A phenylalanine on a strand of the target lay at the center of this site, surrounded by five side chains of the starting nanobody. Glutamates flanked it, and a neighboring helix offered valine and leucines beside an aspartate. The target was a bacterial microcompartment domain-containing protein from Bacillota. Every structure and outcome described here was computed, and none was measured.

Target sequence: MTYGAFGLVEVLGEANAVLVLDRMLKTAEVFYETQDTKCGGHALIFVSGSVSAVTAAVESVKLAPPCKVFQTAVISNPSQEMVQIVEGFKARNKSKRAYEKGQQPYGKLSFFDFMLLW

Starting nanobody: QVQLVESGGGSVQPGESLRLSCQASGRVPDLYQMAWYRQAPGKQRELVARIASSGTANYGDSAWGRFTISRDNTRNTVYLQMTSLNVEDTAVYYCNGISITLGVDGGILDYWGRGTQVTVSS

In silico complex, binder last:
Amino acid sequence: MTYGAFGLVEVLGEANAVLVLDRMLKTAEVFYETQDTKCGGHALIFVSGSVSAVTAAVESVKLAPPCKVFQTAVISNPSQEMVQIVEGFKARNKSKRAYEKGQQPYGKLSFFDFMLLW
Amino acid sequence: QVQLVESGGGSVQPGESLRLSCQASGRVPDLYQMAWYRQAPGKQRELVARIASSGTANYGDSAWGRFTISRDNTRNTVYLQMTSLNVEDTAVYYCNGISITLGVDGGILDYWGRGTQVTVSS
């Protein structure tokens, strides 16, 4: 897949990740790619689209942040190596399944969970 | 537990067409983005096509020009119209959906189907 740009936004916690992603999706024609969770509960949100769309989405989060934003980046015309890094995150990323609080169904993981993390 | 359920797979000959469908089962929040992925034996999973709630679509390199993704937002359903199929299109096709849940327990949720087999052989 060819990407025009990646947009990256770092926040603390899943709820804040949702807030910034919702803002970006409402601001411009971008796609959610993945998120990477760092030590300490920081989430790095990846979106993609045209350079103009990604720039508008990331700027909207910077100008009127819905929560504390740590780092942002716009990577225009990403290198093949950068694309491979992002695709690697997507392949390793565990799908968050909608489930009741405090419960994880055993043996009912998605095929991707099975293939990657079994 | 919420699942995406694929249908429309099967065996066809080169040059033929298939239409895949994927519908959410159970109670699913609005899906901001839906996609089709595929995995052939011995190969890594690859994106075939994806579509935002606005109707804007992206296509993977292998699908460009031959496949069309569409969605029905009122039913949280996505379709993949595949034409000019060839043997290299043989794979398990997976439906994917992304939703956002707000609030204290909010999150960005990936939903994946179990997949539907597409086999193209003469």
């Amino acid at each position: 897949m060819t990407y025009g740009a990646f947009g990256l936004v770092e926040v603390l916690g899943e709820a804040n990740a949702v807030l910034v992603l919702d803002r970006m999706l409402k601001t411009a024609e971008v796609f959610y790619e993945t998120q990477d969770t760092k030590c300490g509960g920081h989430a790095l949100i990846f979106v993609s689209g045209s350079v103009s769309a990604v720039t508008a989405a990331v700027e909207s989060v910077k100008l009127a942040p819905p929560c504390k934003v740590f780092q942002t980046a716009v990577i225009s015309n990403p290198s093949q190596e950068m694309v491979q890094i992002v695709e690697g995150f997507k392949a390793r990323n565990k799908s968050k399944r909608a489930y009741e609080k405090g419960q994880q169904p055993y043996g009912k993981l998605s095929f991707f969970d099975f293939m990657l993390l079994w | 537990q919420v699942q995406l359920v694929e249908s429309g797979g099967g065996s066809v000959q080169p040059g033929e067409s298939l239409r895949l469908s994927c519908q959410a089962s159970g109670r699913v929040p609005d899906l901001y983005q839906m996609a089709w992925y595929r995995q052939a034996p011995g190969k890594q999973r690859e994106l075939v096509a994806r579509i935002a709630s606005s109707g804007t679509a992206n296509y993977g390199d292998s699908a460009w020009g031959r496949f069309t993704i569409s969605r029905d937002n009122t039913r949280n359903t996505v379709y993949l119209q595949m034409t000019s199929l060839n043997v290299e299109d043989t794979a398990v096709y997976y439906c994917n959906g992304i939703s956002i849940t707000l609030g204290v327990d909010g999150g960005i949720l990936d939903y994946w189907g179990r997949g539907t087999q597409v086999t193209v052989s003469s």

Numbering runs sequentially along each chain, without an antibody scheme. The central phenylalanine was target F31, and both chains had a Y32. Each step made one substitution in the template, the best design up to that point.

## Step 1: I108N

Binder I108, in CDR3, rested against target A17, L21 and Y32 and made a backbone hydrogen bond to E14. With asparagine there, the design was expected to be a weaker binder, and I108 stayed. The pose moved, and N108 only grazed target R97, although binder L109 reached target Y32. A small amide probably suited this nonpolar patch poorly.

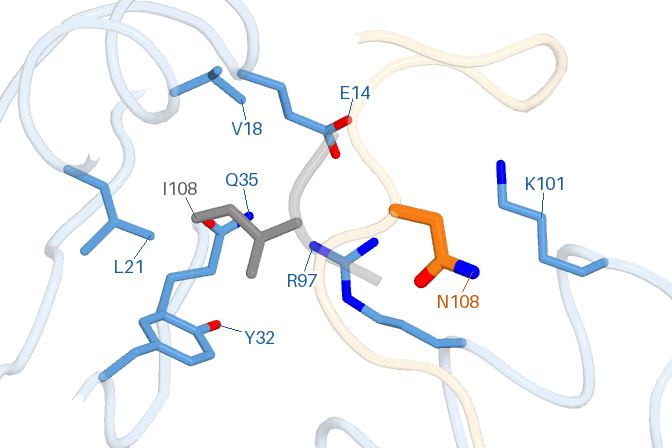
I108N near target V18, L21, Y32 and R97, with the old side chain gray, the new one orange and target residues blue. Dashes in these pictures mark polar contacts in a single prediction; the text goes by what most predictions agree on, which may be fewer bonds.

## Step 2: Y32G

Binder Y32, in CDR1, hydrogen-bonded to target D22 and leaned on L25. Removing its side chain left predicted binding about the same, and the template was kept. The nanobody repositioned, with G32 making no lasting contact, which suggested that the tyrosine brought little net benefit.

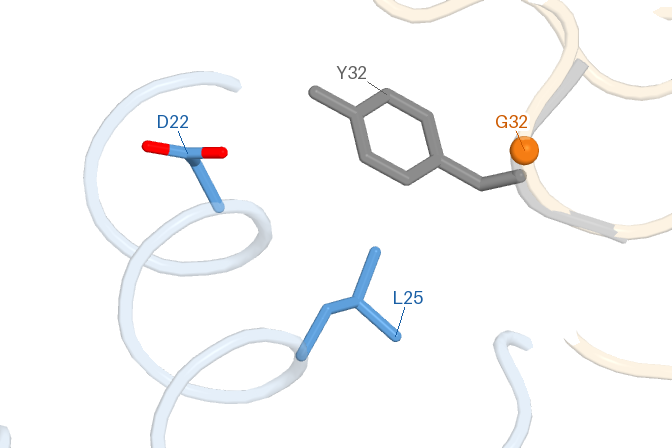
Y32G beside target D22 and L25.

## Step 3: L109V

Binder L109, in CDR3, had no consistent partner on the target. The calculation was essentially indifferent to valine, so leucine remained. V109 merely brushed target R97, as might be expected at the margin of an interface.

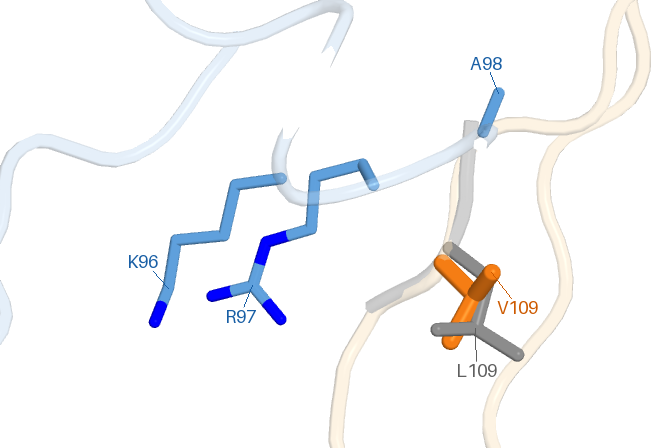
L109V with target K96, R97 and A98.

## Step 4: A52L

Binder A52, in CDR2, touched only target F31. Leucine was predicted to stabilize the complex and entered the template. L52 covered target E29, V30 and F31, apparently filling space that a methyl group could not. Elsewhere, binder Y32 gained a hydrogen bond to the target V30 backbone, and binder I100 reached target L25.

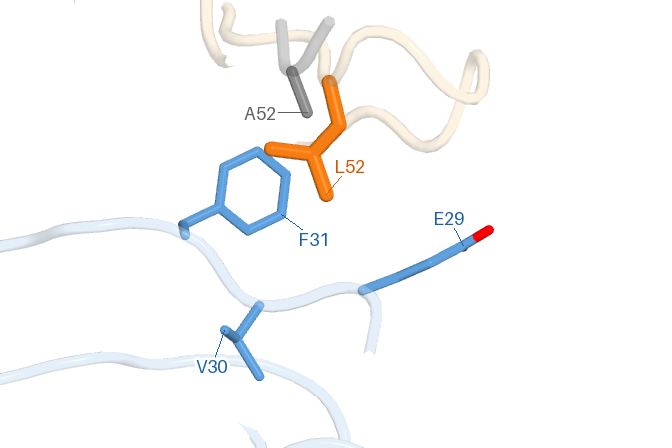
A52L beside target E29, V30 and F31.

## Step 5: R50I

Binder R50, in CDR2, lay against target F31 and formed a salt bridge with E33, though it also sat near the positive K90. Isoleucine was predicted to impair binding severely and was not adopted. In a shifted pose, I50 still touched F31, and binder Q33 gained packing against target Y32. The lost salt bridge evidently mattered more than relief from the nearby like charge.

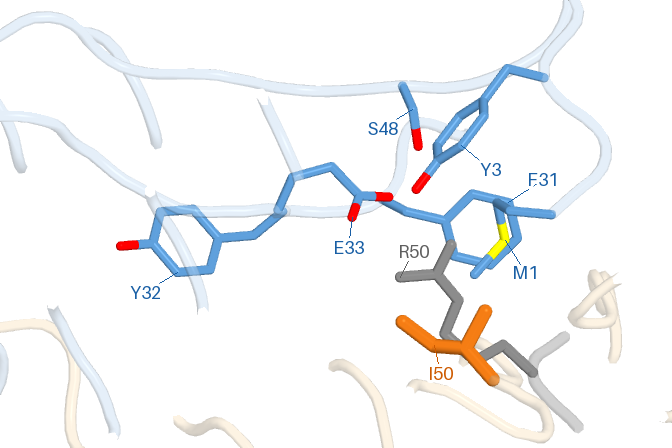
R50I with target F31, E33 and S48.

## Step 6: L52Q

Binder L52 spanned target E29, V30 and F31. Glutamine underperformed in silico, so leucine was retained. Q52 kept F31 and hydrogen-bonded to the V30 backbone, but the pose changed and binder S54 and T56 lost their hydrogen bonds to target E29. New bonds from the framework to target K90 and T2 apparently did not compensate for these losses and the reduced nonpolar cover.

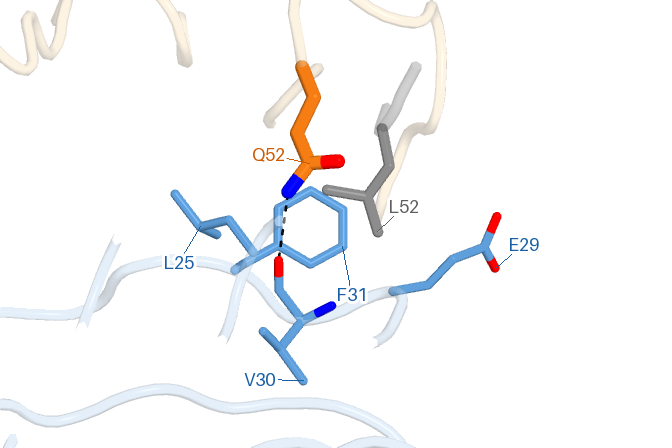
L52Q with target L25, E29, V30 and F31.

## Step 7: N58W

Binder N58, in CDR2, contacted target M1 and F31. Tryptophan was strongly disfavored by the calculation and was set aside. W58 touched only F31, and the nanobody was displaced. The large indole may have been too bulky for the crowded surroundings of that ring.

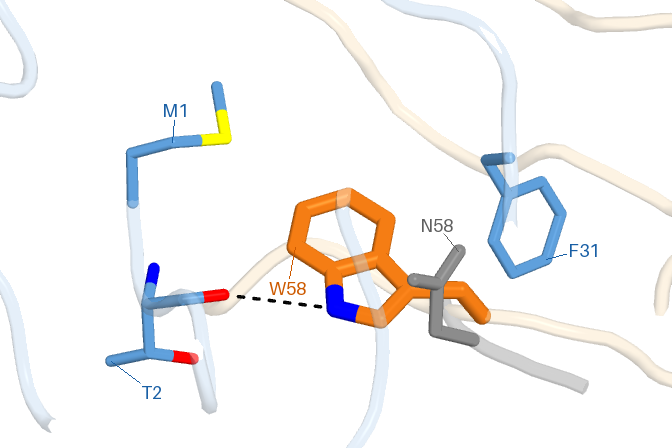
N58W near target M1, T2 and F31.

## Step 8: Y32F

Binder Y32 now lay on target L25 and hydrogen-bonded to the V30 backbone. The phenylalanine variant was expected to be a stronger binder and became the template. In the adjusted pose, F32 met target L25 and Y32, while binder I100 gained target D22 and binder D110 left target R97. Given the neutral result for glycine, the ring's packing may previously have been offset by the cost of accommodating the hydroxyl.

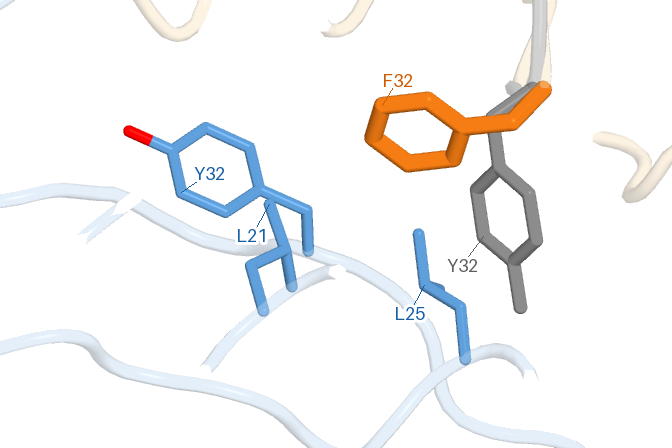
Y32F near target L21, L25 and Y32, with the old binder laid onto the new pose.

## Step 9: Q33P

Binder Q33, in CDR1, pressed on target F31 and hydrogen-bonded to the backbone of target Y32. Proline was predicted to destabilize the complex greatly, and glutamine stayed. No reliable pose emerged, so new contacts could not be assigned. Proline cannot donate a hydrogen bond and restricts the backbone, and either property could have been responsible.

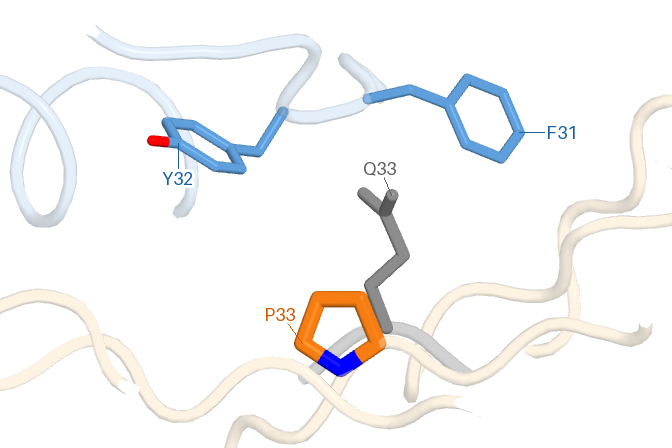
Q33P with target F31 and Y32, the variant laid onto the earlier design's pose.

## Step 10: L109Y

Binder L109 made only glancing contact with target Y106. Tyrosine had no clear effect on predicted binding and was not carried forward. The pose moved, but Y109 just skimmed target R97. Side chains both smaller and larger than leucine thus seemed to find little to engage here.

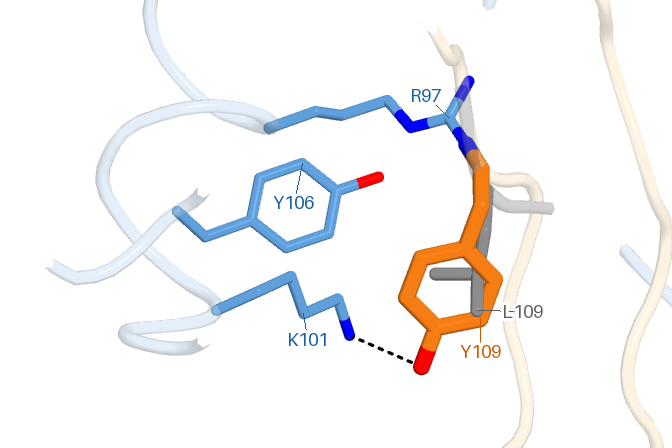
L109Y with target R97, K101 and Y106.

## Step 11: I100R

Binder I100, in CDR3, sat against V18, L21 and D22 on the target helix. Arginine was predicted to improve binding and joined the template. After a shift in pose, R100 lay along target D22 and L25 and formed a salt bridge with D22. It probably suited this mixed surface because its aliphatic stem could pack while its charged tip paired with the carboxylate.

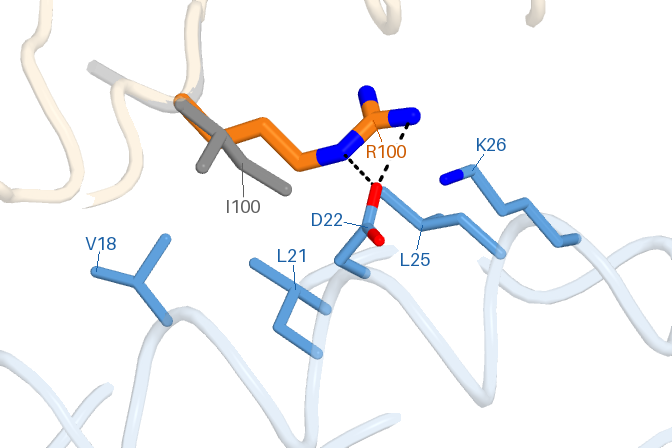
I100R with target V18, L21, D22, L25 and K26.

## Step 12: I98V

Binder I98, in CDR3, rested on target Y32. Valine performed comparably in silico, leaving the template unchanged. V98 kept that contact despite some movement of the pose, so the extra carbon of isoleucine appeared dispensable.

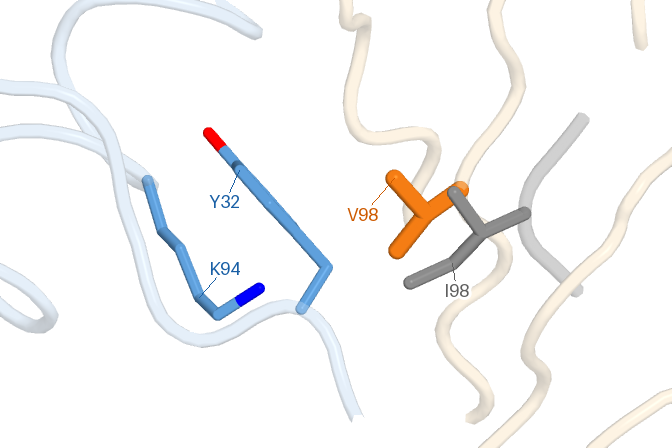
I98V near target Y32 and K94.

## Step 13: L52A

Binder L52 still covered target E29, V30 and F31. Returning to alanine was disfavored by the calculation, and leucine remained. A52 reached only F31, and binder Q33 lost its packing against target Y32. Together with the glutamine result, this suggested that the position needed both reach and nonpolar character.

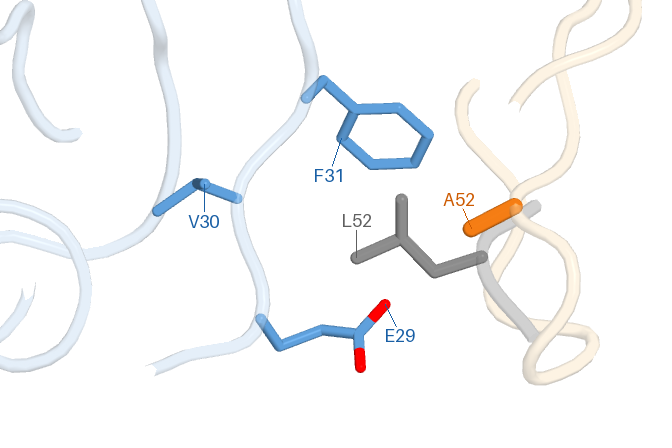
L52A beside target E29, V30 and F31.

## Step 14: I108T

Binder I108 was by now nestled among target V18, L21 and Y32. The threonine variant was expected to be a much weaker binder and was dropped. T108 left the patch and scarcely reached target R97. In the altered pose, binder F32 lost target L21, and binder Q33 no longer packed against target Y32. Threonine is branched like isoleucine but smaller and polar, so branching alone seemed insufficient.

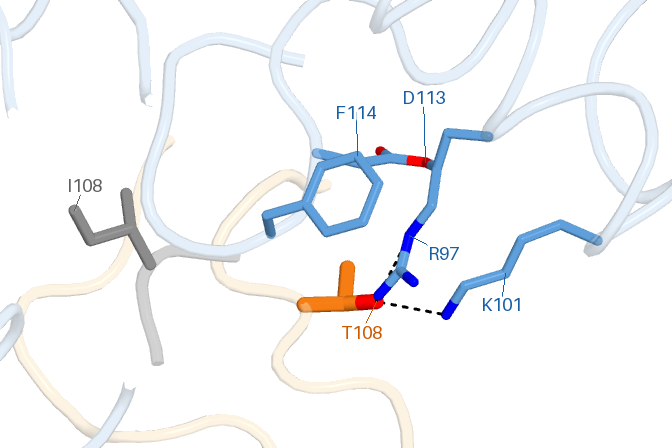
I108T with target R97, K101, D113 and F114, the old binder laid onto the new pose.

## Step 15: I108M

Methionine was placed at the same position, where binder I108 contacted target V18, L21 and Y32. It was predicted to impair binding, and isoleucine was kept. The pose shifted, yet M108 retained all three partners and binder L102 gained target E14. The contacts did not explain the result, though methionine's greater flexibility may have carried a cost.

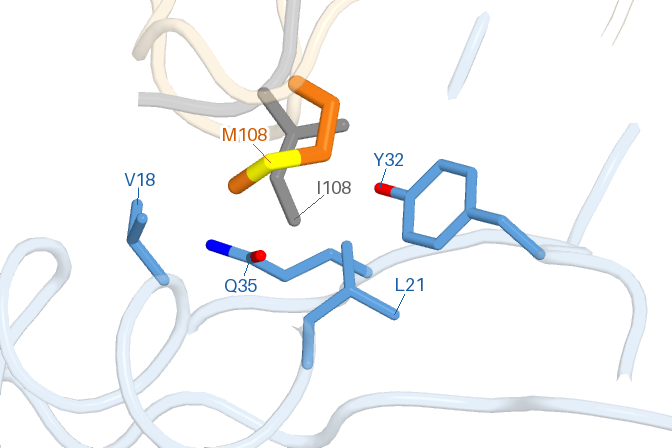
I108M with target V18, L21, Y32 and Q35.

## Step 16: R50L

Binder R50 lay on target F31 near K90, with a salt bridge to E33 and a hydrogen bond to S48. Leucine underperformed by a wide margin in silico, so arginine stayed. The variant could not be placed on the target with confidence. As with isoleucine, a purely nonpolar side chain presumably could not replace arginine's polar interactions.

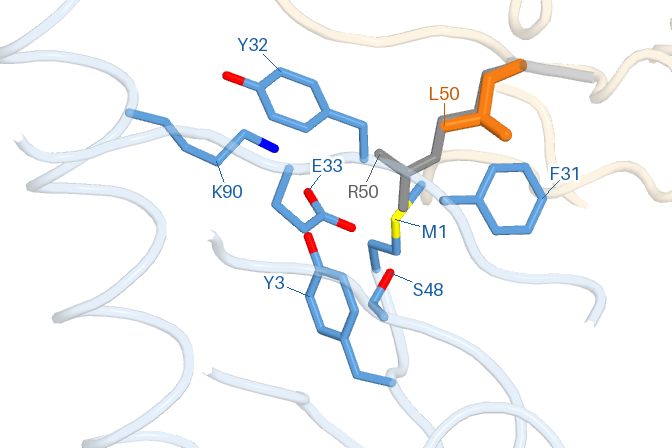
R50L with target F31, E33, S48 and K90, the variant laid onto the earlier design's pose.

## What the predictions favored

The best design arose at step 11 and carried A52L+Y32F+I100R. It was expected to be a far stronger binder than the starting nanobody, and its interface was modeled with confidence.

Final nanobody: QVQLVESGGGSVQPGESLRLSCQASGRVPDLFQMAWYRQAPGKQRELVARILSSGTANYGDSAWGRFTISRDNTRNTVYLQMTSLNVEDTAVYYCNGISRTLGVDGGILDYWGRGTQVTVSS

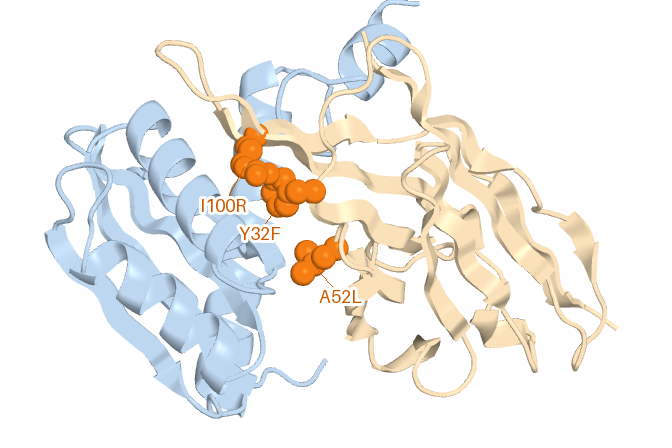
The whole final complex, with the target pale blue, the binder pale orange and the side chains that differ from the start as orange spheres.

Around target F31, the predictions favored close packing joined to well-placed polar groups. Binder R50 paired with target E33 and S48, Q33 bonded to the target backbone, L52 covered target E29 through F31, and the compact N58 sat beside the ring. Binder S54 and T56 bonded to target E29 but were never varied.

Along the target helix, the calculation preferred phenylalanine at binder position 32 against L21, L25 and the adjacent Y32, arginine at 100 opposite D22, and isoleucine at 108 on the nonpolar patch. Binder position 98 accepted valine, and the peripheral 109 was indifferent to the substitutions tried.

The largest predicted penalties came from aliphatic replacements for binder R50, proline at 33, tryptophan at 58 and threonine at 108. Alanine or glutamine at 52 and asparagine or methionine at 108 were also disfavored. Overall, the predictions favored a binder that met this target's nonpolar patches with snug hydrocarbon side chains and its D22 and E33 with arginines.